Client: A tyrosine on the target meets all three binding loops of my nanobody. The target is a group 1 truncated hemoglobin from Gammaproteobacteria.

Target sequence: MKPFLTSVVLIFALTGCATTPNSLYDQLGGKDNIAQAVDYFIDGIAFDPQIYPYFAETNIERFRDKMVEQLCFEAGGPCEYSGDSMEQVHAGMNVNEADFNRLVDLLVDAMTKAGISHRAQNQLLAKLAPMRKDIIYK

Starting nanobody: QVQLVESGGGLVQPGGSLRLSCVDSRSSISSYNQNWYRQAPGKERELVAALLPNGPTYYADSVKGRFTISRDNAKNTVYLQMRDLKPEDTAVYYCNLNELRGSEREPWGQGTQVTVSS

Modelled complex:
Amino acid sequence: MKPFLTSVVLIFALTGCATTPNSLYDQLGGKDNIAQAVDYFIDGIAFDPQIYPYFAETNIERFRDKMVEQLCFEAGGPCEYSGDSMEQVHAGMNVNEADFNRLVDLLVDAMTKAGISHRAQNQLLAKLAPMRKDIIYK
Amino acid sequence: QVQLVESGGGLVQPGGSLRLSCVDSRSSISSYNQNWYRQAPGKERELVAALLPNGPTYYADSVKGRFTISRDNAKNTVYLQMRDLKPEDTAVYYCNLNELRGSEREPWGQGTQVTVSS
């Protein structure tokens, strides 16, 4: 019985393409698609008489930019959030639970319009959920 | 630059009515949110009424059922009809038009004084 000596060449052919799980940031479609979703969210606010009053005097360009930064950061994207704390931003706004729920509905509708899957939407909302206490009745 | 001119204020007795007007020099106002604010002495300015594109309205709880916002696009004019006026409605009233997305905020006009007193 003689052993075969042809073993070395076949070992190097095993590097198949491994698929890396997409990050939440990638599932959202990256920063540009996050910005698109924020634009849809701002549109939803502009036509919602229940929510519009909270934003009537807001610097919308700054709000847009800070929201894109925040969503990118929370999704694990290549962003840093540089805005005020949620408590500071919402001080004196007196957002009630119904209006907060409506804001969430507008954000969900915006993400759906941006083509973001329900799974990715739910993962992002779970990361934002702790901020509820910093927004309600501030 | 755009200029907003408020008018129609004055002195009225409690329970009286006034109609405020806001004329905008722009060629069309229908794509803007039309807002009425008021500021009483020593208080922050507050939004009292808004008319959104496509018709939805907002009213502050303190004026709901008494105030009506409307617009005349042909005259580039926004109105605030005020009924059943109360002493707490005494303020300078300002109009403001904005596009929520992207446009610079318009400067505030001089406003129009409303005084409700016997």

Consultant: That is the target's Tyr52, numbering sequentially along each chain, with no antibody scheme. Nearby lie its Phe47, Pro49 and Pro53, a cluster of isoleucines, and the acidic Asp39 and Asp43. Every structure and outcome here is computed, and none is measured.

Client: The binder's Tyr58, in CDR2, rests against the target's Pro53. How does changing Tyr58 to Trp affect recognition?

Consultant: Predicted recognition improves, and this mutant becomes the running best. Trp58 reaches the target's Pro49 as well as Pro53, although CDR3 loses some contact. Aromatic faces stack well on proline, and the larger ring probably helps by spanning both.

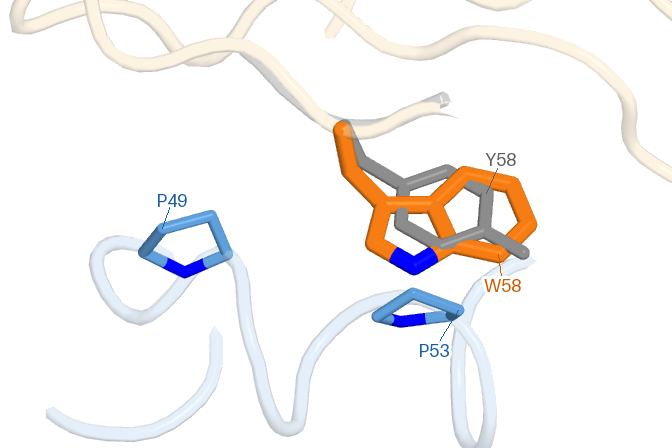
Tyr58 to Trp beside the target's Pro49 and Pro53, with the old side chain gray, the new one orange and target residues blue. Each close-up shows one of several predicted models, with close polar atoms joined by dashes; only those that persist from model to model count as bonds in the text.

Client: Asn54, in CDR2, touches the target's Phe47. Is the binder improved by Asn54 to Ser?

Consultant: It appears not; predicted binding worsens greatly. No reliable complex emerges, so I can only suggest that serine is too short to lie against that ring.

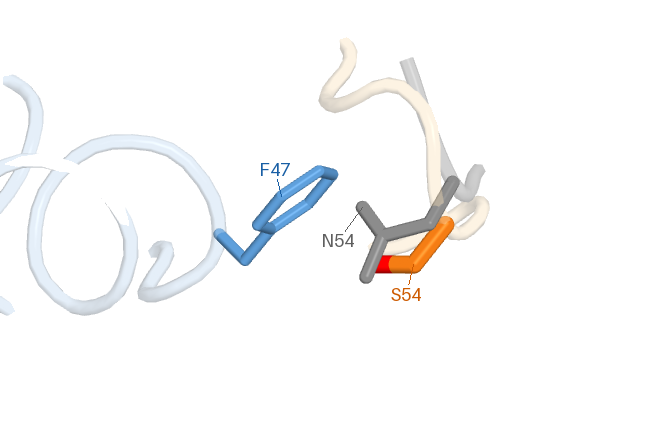
Asn54 to Ser beside the target's Phe47.

Client: Asn35, in CDR1, touches the target's Tyr52 and hydrogen-bonds to it. Does Asn35 to Met weaken binding?

Consultant: Yes, severely, in the prediction, and the binder's placement becomes uncertain. Methionine likely gives up the hydrogen bond while crowding the tyrosine.

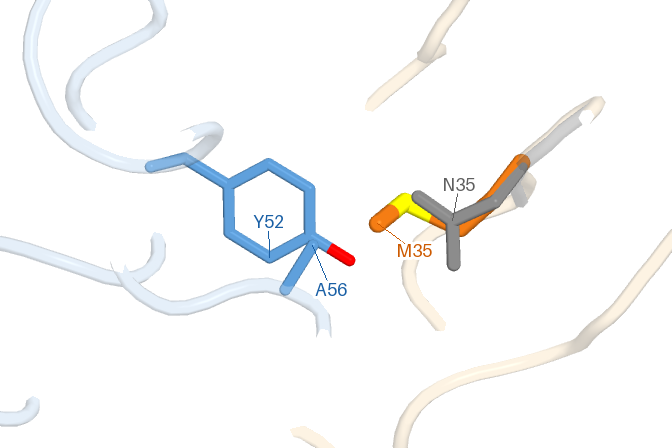
Asn35 to Met, laid onto the earlier design's pose, with the target's Tyr52 and Ala56.

Client: The binder's Leu52, in CDR2, nestles among the target's Phe47, Asp48, Pro49 and Tyr52. What does Leu52 to Val do to recognition?

Consultant: Modelled recognition suffers badly, with no dependable arrangement to inspect. Valine is also hydrophobic, but probably cannot reach as far into this hollow.

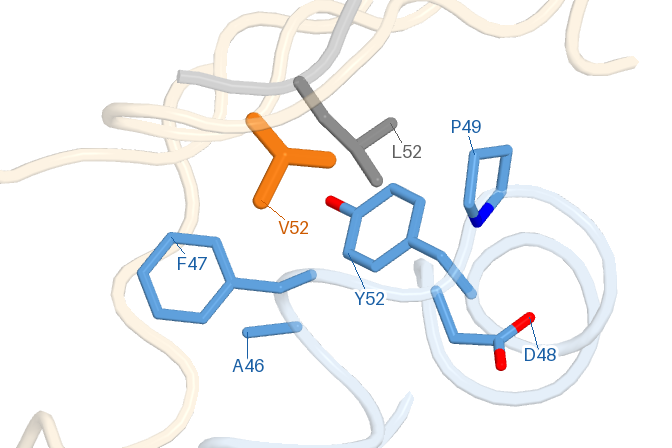
Leu52 to Val among the target's Phe47, Asp48, Pro49 and Tyr52.

Client: Returning to the asparagine against the target's Phe47, is the binder improved by Asn54 to Thr?

Consultant: It appears not; computed binding is far worse, and the docking is unresolved. As with serine, a short hydroxyl side chain seems a poor substitute for the amide.

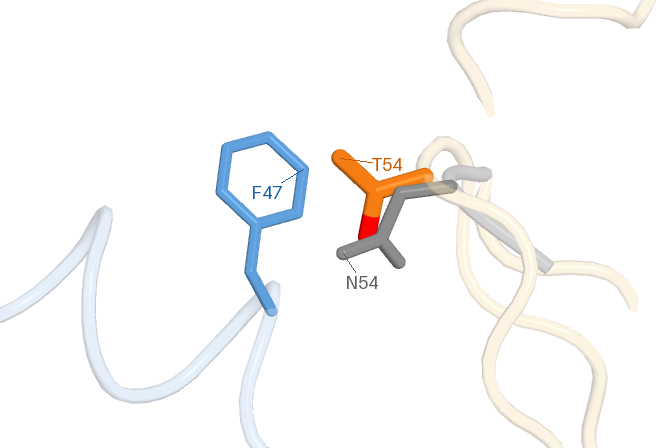
Asn54 to Thr beside the target's Phe47.

Client: Arg101, in CDR3, touches the target's Asp39 and forms a salt bridge with its Asp43. Does Arg101 to Pro, together with Asn54 to Pro beside the target's Phe47, weaken binding?

Consultant: Yes, a large loss is predicted, with no trustworthy structure. The prolines remove a charge and an amide and may distort both loops, but the blame cannot be divided.

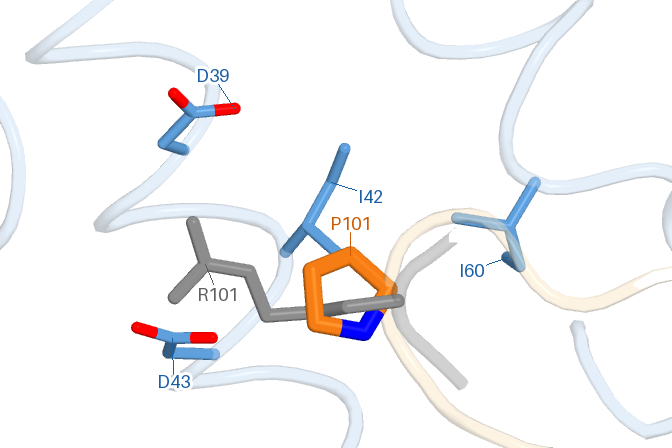
Arg101 to Pro near the target's Asp39, Ile42 and Asp43.

Client: How does recognition respond to the binder's Leu52 to Ile, in the hollow between the target's Phe47 and Tyr52?

Consultant: It is predicted to suffer greatly, and the binder finds no convincing position. Isoleucine matches leucine in size but branches nearer the backbone, which suggests that shape matters here.

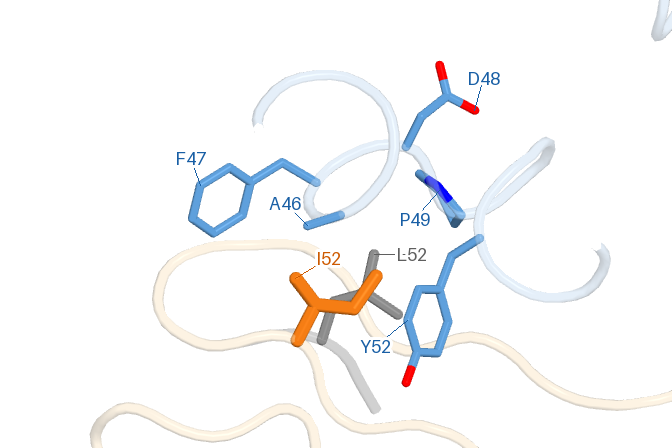
Leu52 to Ile among the target's Phe47, Asp48, Pro49 and Tyr52.

Client: Is the binder improved by Asn35 to Gly, where the asparagine hydrogen-bonds to the target's Tyr52?

Consultant: It appears not; expected binding falls steeply, leaving the contacts unclear. Both a longer side chain and none at all fare badly, so the amide's hydrogen bond probably matters.

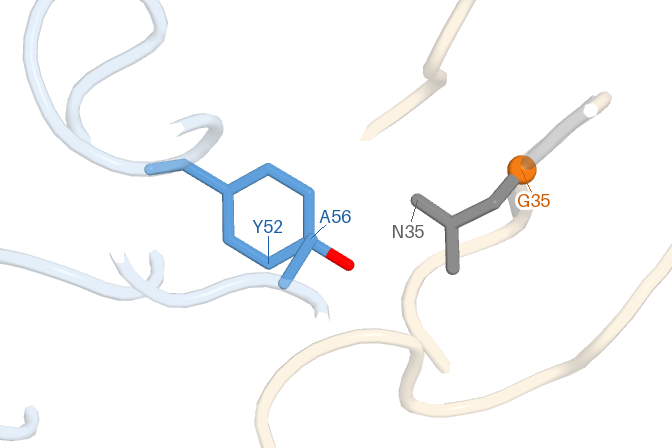
Asn35 to Gly, laid onto the earlier design's pose, with the target's Tyr52 and Ala56.

Client: The binder's Arg101 still lies against the target's Asp39 and Asp43. Does Arg101 to His weaken binding?

Consultant: No, predicted binding looks about the same, and the running best keeps arginine. His101 touches the target's Asp39, Ile42 and Asp43, hydrogen-bonding to the last, while the binder's Asn33 gains a hydrogen bond to the target's Ala46 backbone. These may offset the lost salt bridge.

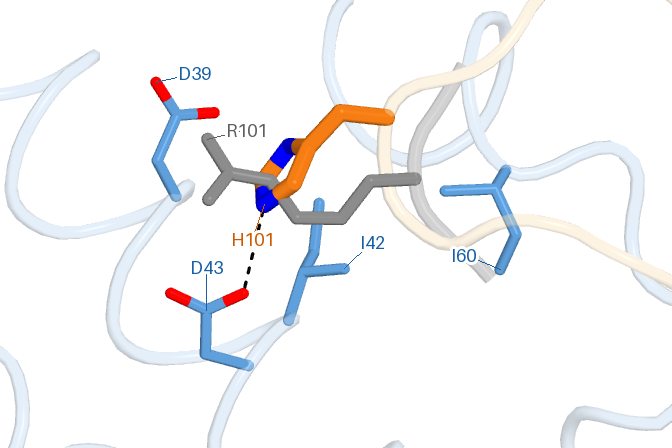
Arg101 to His near the target's Asp39, Ile42 and Asp43.

Client: The binder's own Pro53, in CDR2, leans on the target's Phe47. Could you help me understand the effect of Pro53 to Met?

Consultant: Computed recognition improves, and the change is carried forward. Met53 still meets Phe47, and the binder's Asn33 and Tyr37 gain hydrogen bonds to the target backbone at Ala46 and Ala56, respectively. The binder's Leu100 trades the target's Ile45, Tyr52 and Ile60 for Phe47. Removing a rigid proline may let the interface settle differently.

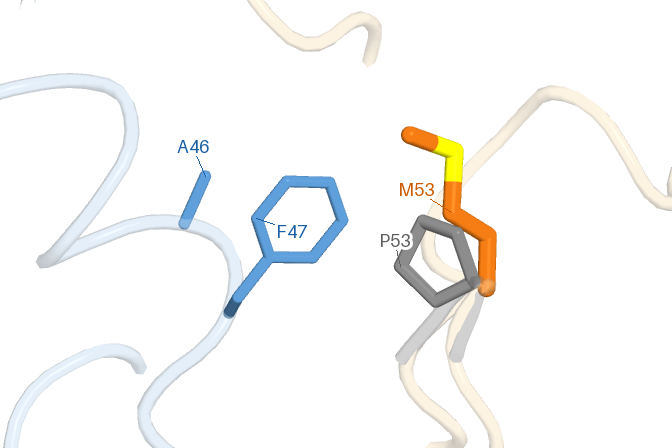
The binder's Pro53 to Met beside the target's Ala46 and Phe47.

Client: Pro56, in CDR2, touches the target's Pro49. Asn98, in CDR3, touches the target's Tyr52 and hydrogen-bonds to its Ala56 backbone. Is the binder improved by Pro56 to Leu with Asn98 to Val?

Consultant: It appears so in the prediction, and both join the running best. Leu56 stays on Pro49, Val98 only grazes Tyr52 and Ala56, and the binder's Asn54 gains a hydrogen bond to the target's Phe47 backbone. A more pliable CDR2 might allow that bond, but neither change can be credited alone.

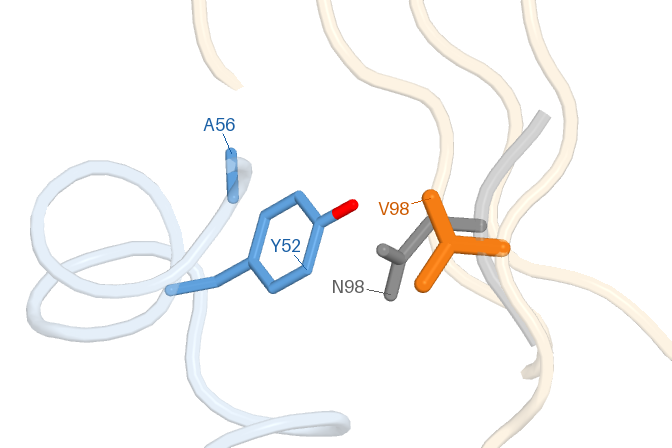
Asn98 to Val near the target's Tyr52 and Ala56.

Client: In this running best, the binder's Leu52 still contacts the target's Phe47, Asp48, Pro49 and Tyr52. Does Leu52 to Ile weaken binding here?

Consultant: Yes, modelled binding is weaker, though the drop is smaller than before. Ile52 keeps Phe47 and Tyr52 but loses Asp48 and Pro49, and the binder's Asn54 loses its new hydrogen bond. Leucine's shape apparently fills the hollow better.

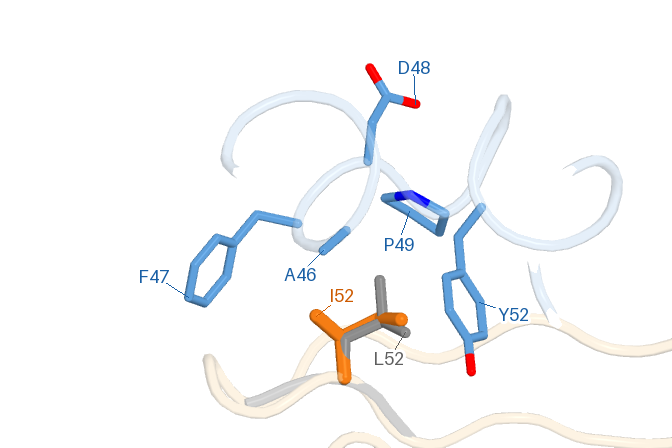
Leu52 to Ile with the target's Phe47, Asp48, Pro49 and Tyr52.

Client: Glu99 and Glu106, in CDR3, make no lasting contact with the target. How do Glu99 to Asn and Glu106 to Thr together affect recognition?

Consultant: Predicted recognition improves, and both are kept. Neither new residue holds on to the target, so direct contacts do not explain it. Elsewhere, the binder's Leu100 and Arg101 gain contact with the target's Ile60 and Asp43, respectively, and its Arg105 hydrogen-bonds to the target's Thr58 backbone. Shedding negative charge may reduce repulsion from this acidic site.

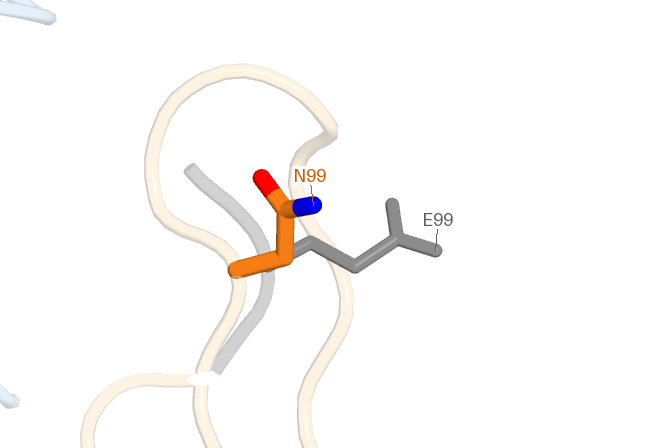
Glu99 to Asn, with no target residue close enough to be drawn.

Client: Leu100, in CDR3, now sits against the target's Ile42, Ile45, Ala46 and Ile60, and the binder's Leu52 remains in its hollow. Is the binder improved by Leu52 to Pro with Leu100 to Ile?

Consultant: It appears not; computed binding worsens sharply, with no credible complex. Losing Leu52 could be enough, given the earlier mutants, so the effect of Ile100 is unknown.

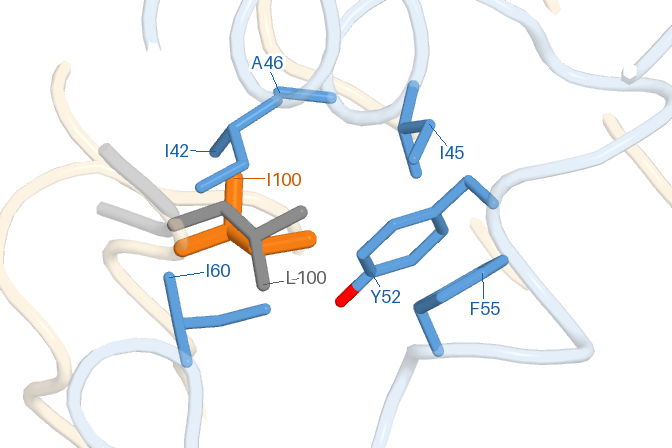
Leu100 to Ile among the target's Ile42, Ile45, Ala46 and Ile60.

Client: Does the binder's Leu52 to Asn, in that same hollow beside the target's Phe47, weaken binding?

Consultant: Yes, the predicted loss is large. Asn52 touches Phe47 and hydrogen-bonds to its backbone, but leaves the target's Asp48, Pro49 and Tyr52, while the binder's Asn54 loses its own bond to that backbone. A polar link seems unable to replace leucine's hydrophobic fit.

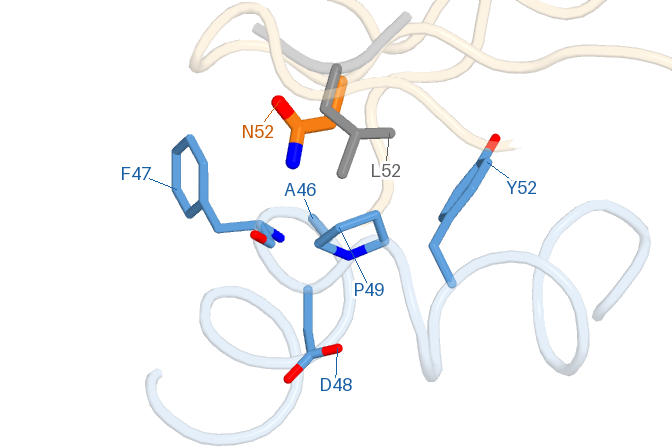
Leu52 to Asn among the target's Phe47, Asp48, Pro49 and Tyr52.

Client: Gly102, in CDR3, has no persistent contact with the target. What does Gly102 to Arg do to recognition?

Consultant: Modelled recognition looks essentially the same, so glycine stays. The binder's Ser103 picks up the target's Glu61, but the arginine finds no stable partner, which may be why its charge adds little.

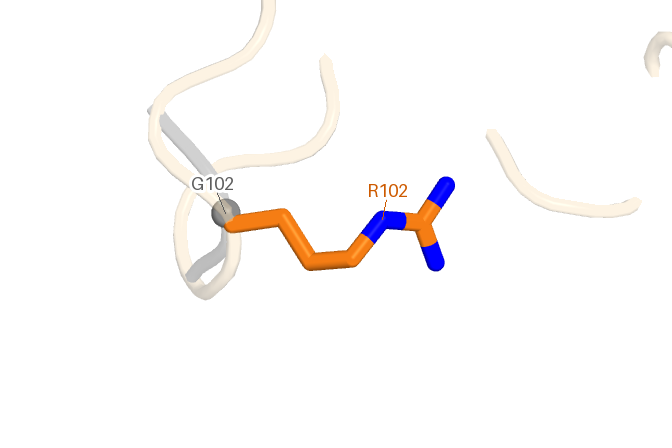
Gly102 to Arg, with no target residue near enough to be drawn.

Client: The binder's Trp58 covers the target's Pro49 and Pro53. Is the design improved by Trp58 to Val?

Consultant: It appears not; predicted binding worsens. Val58 keeps Pro49 but loses Pro53, presumably because it is too small to span them.

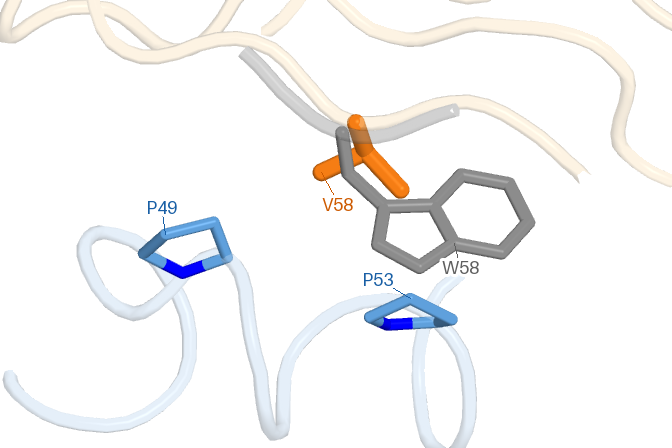
Trp58 to Val beside the target's Pro49 and Pro53.

Client: Which design comes out best overall?

Consultant: The one combining Pro53 to Met, Pro56 to Leu, Tyr58 to Trp, Asn98 to Val, Glu99 to Asn and Glu106 to Thr. It is predicted to bind far better than the starting nanobody, and its interface is modelled with confidence.

Final sequence: QVQLVESGGGLVQPGGSLRLSCVDSRSSISSYNQNWYRQAPGKERELVAALLMNGLTWYADSVKGRFTISRDNAKNTVYLQMRDLKPEDTAVYYCNLVNLRGSERTPWGQGTQVTVSS

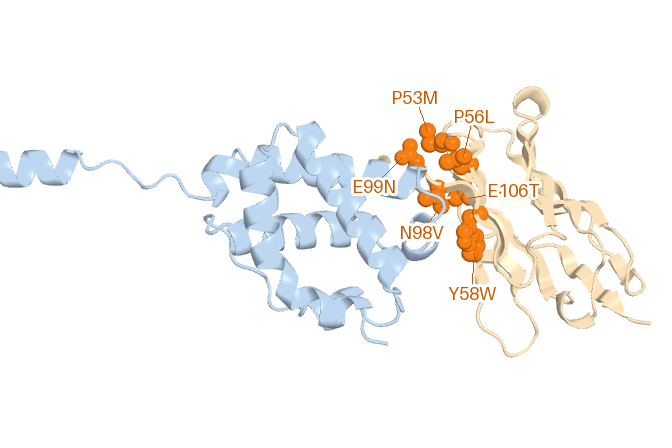
The whole final complex, with the target pale blue, the binder pale orange and side chains that differ from the start as orange spheres.

Client: What does this target want from a binder?

Consultant: The predictions favor a close fit around the target's Phe47, Pro49 and Tyr52. On the binder, that means leucine at 52 to fill the hollow, asparagine at 35 to hydrogen-bond to the tyrosine, and asparagine at 54 against the phenylalanine. They also favor a broad aromatic at 58 across the target's prolines, and methionine over proline at 53. Leu56 and Val98 are supported only as a pair.

In CDR3, the favored design sets hydrophobic Leu100 on the target's isoleucines and Arg105 along the target's loop backbone, though neither is tested alone. Position 101 accepts arginine or histidine opposite the aspartates, and replacing the glutamates at 99 and 106 together helps. The predictions argue against shortening, rebranching or adding polarity to the binder's Leu52, replacing its Asn35 or Asn54, and putting a small side chain at 58.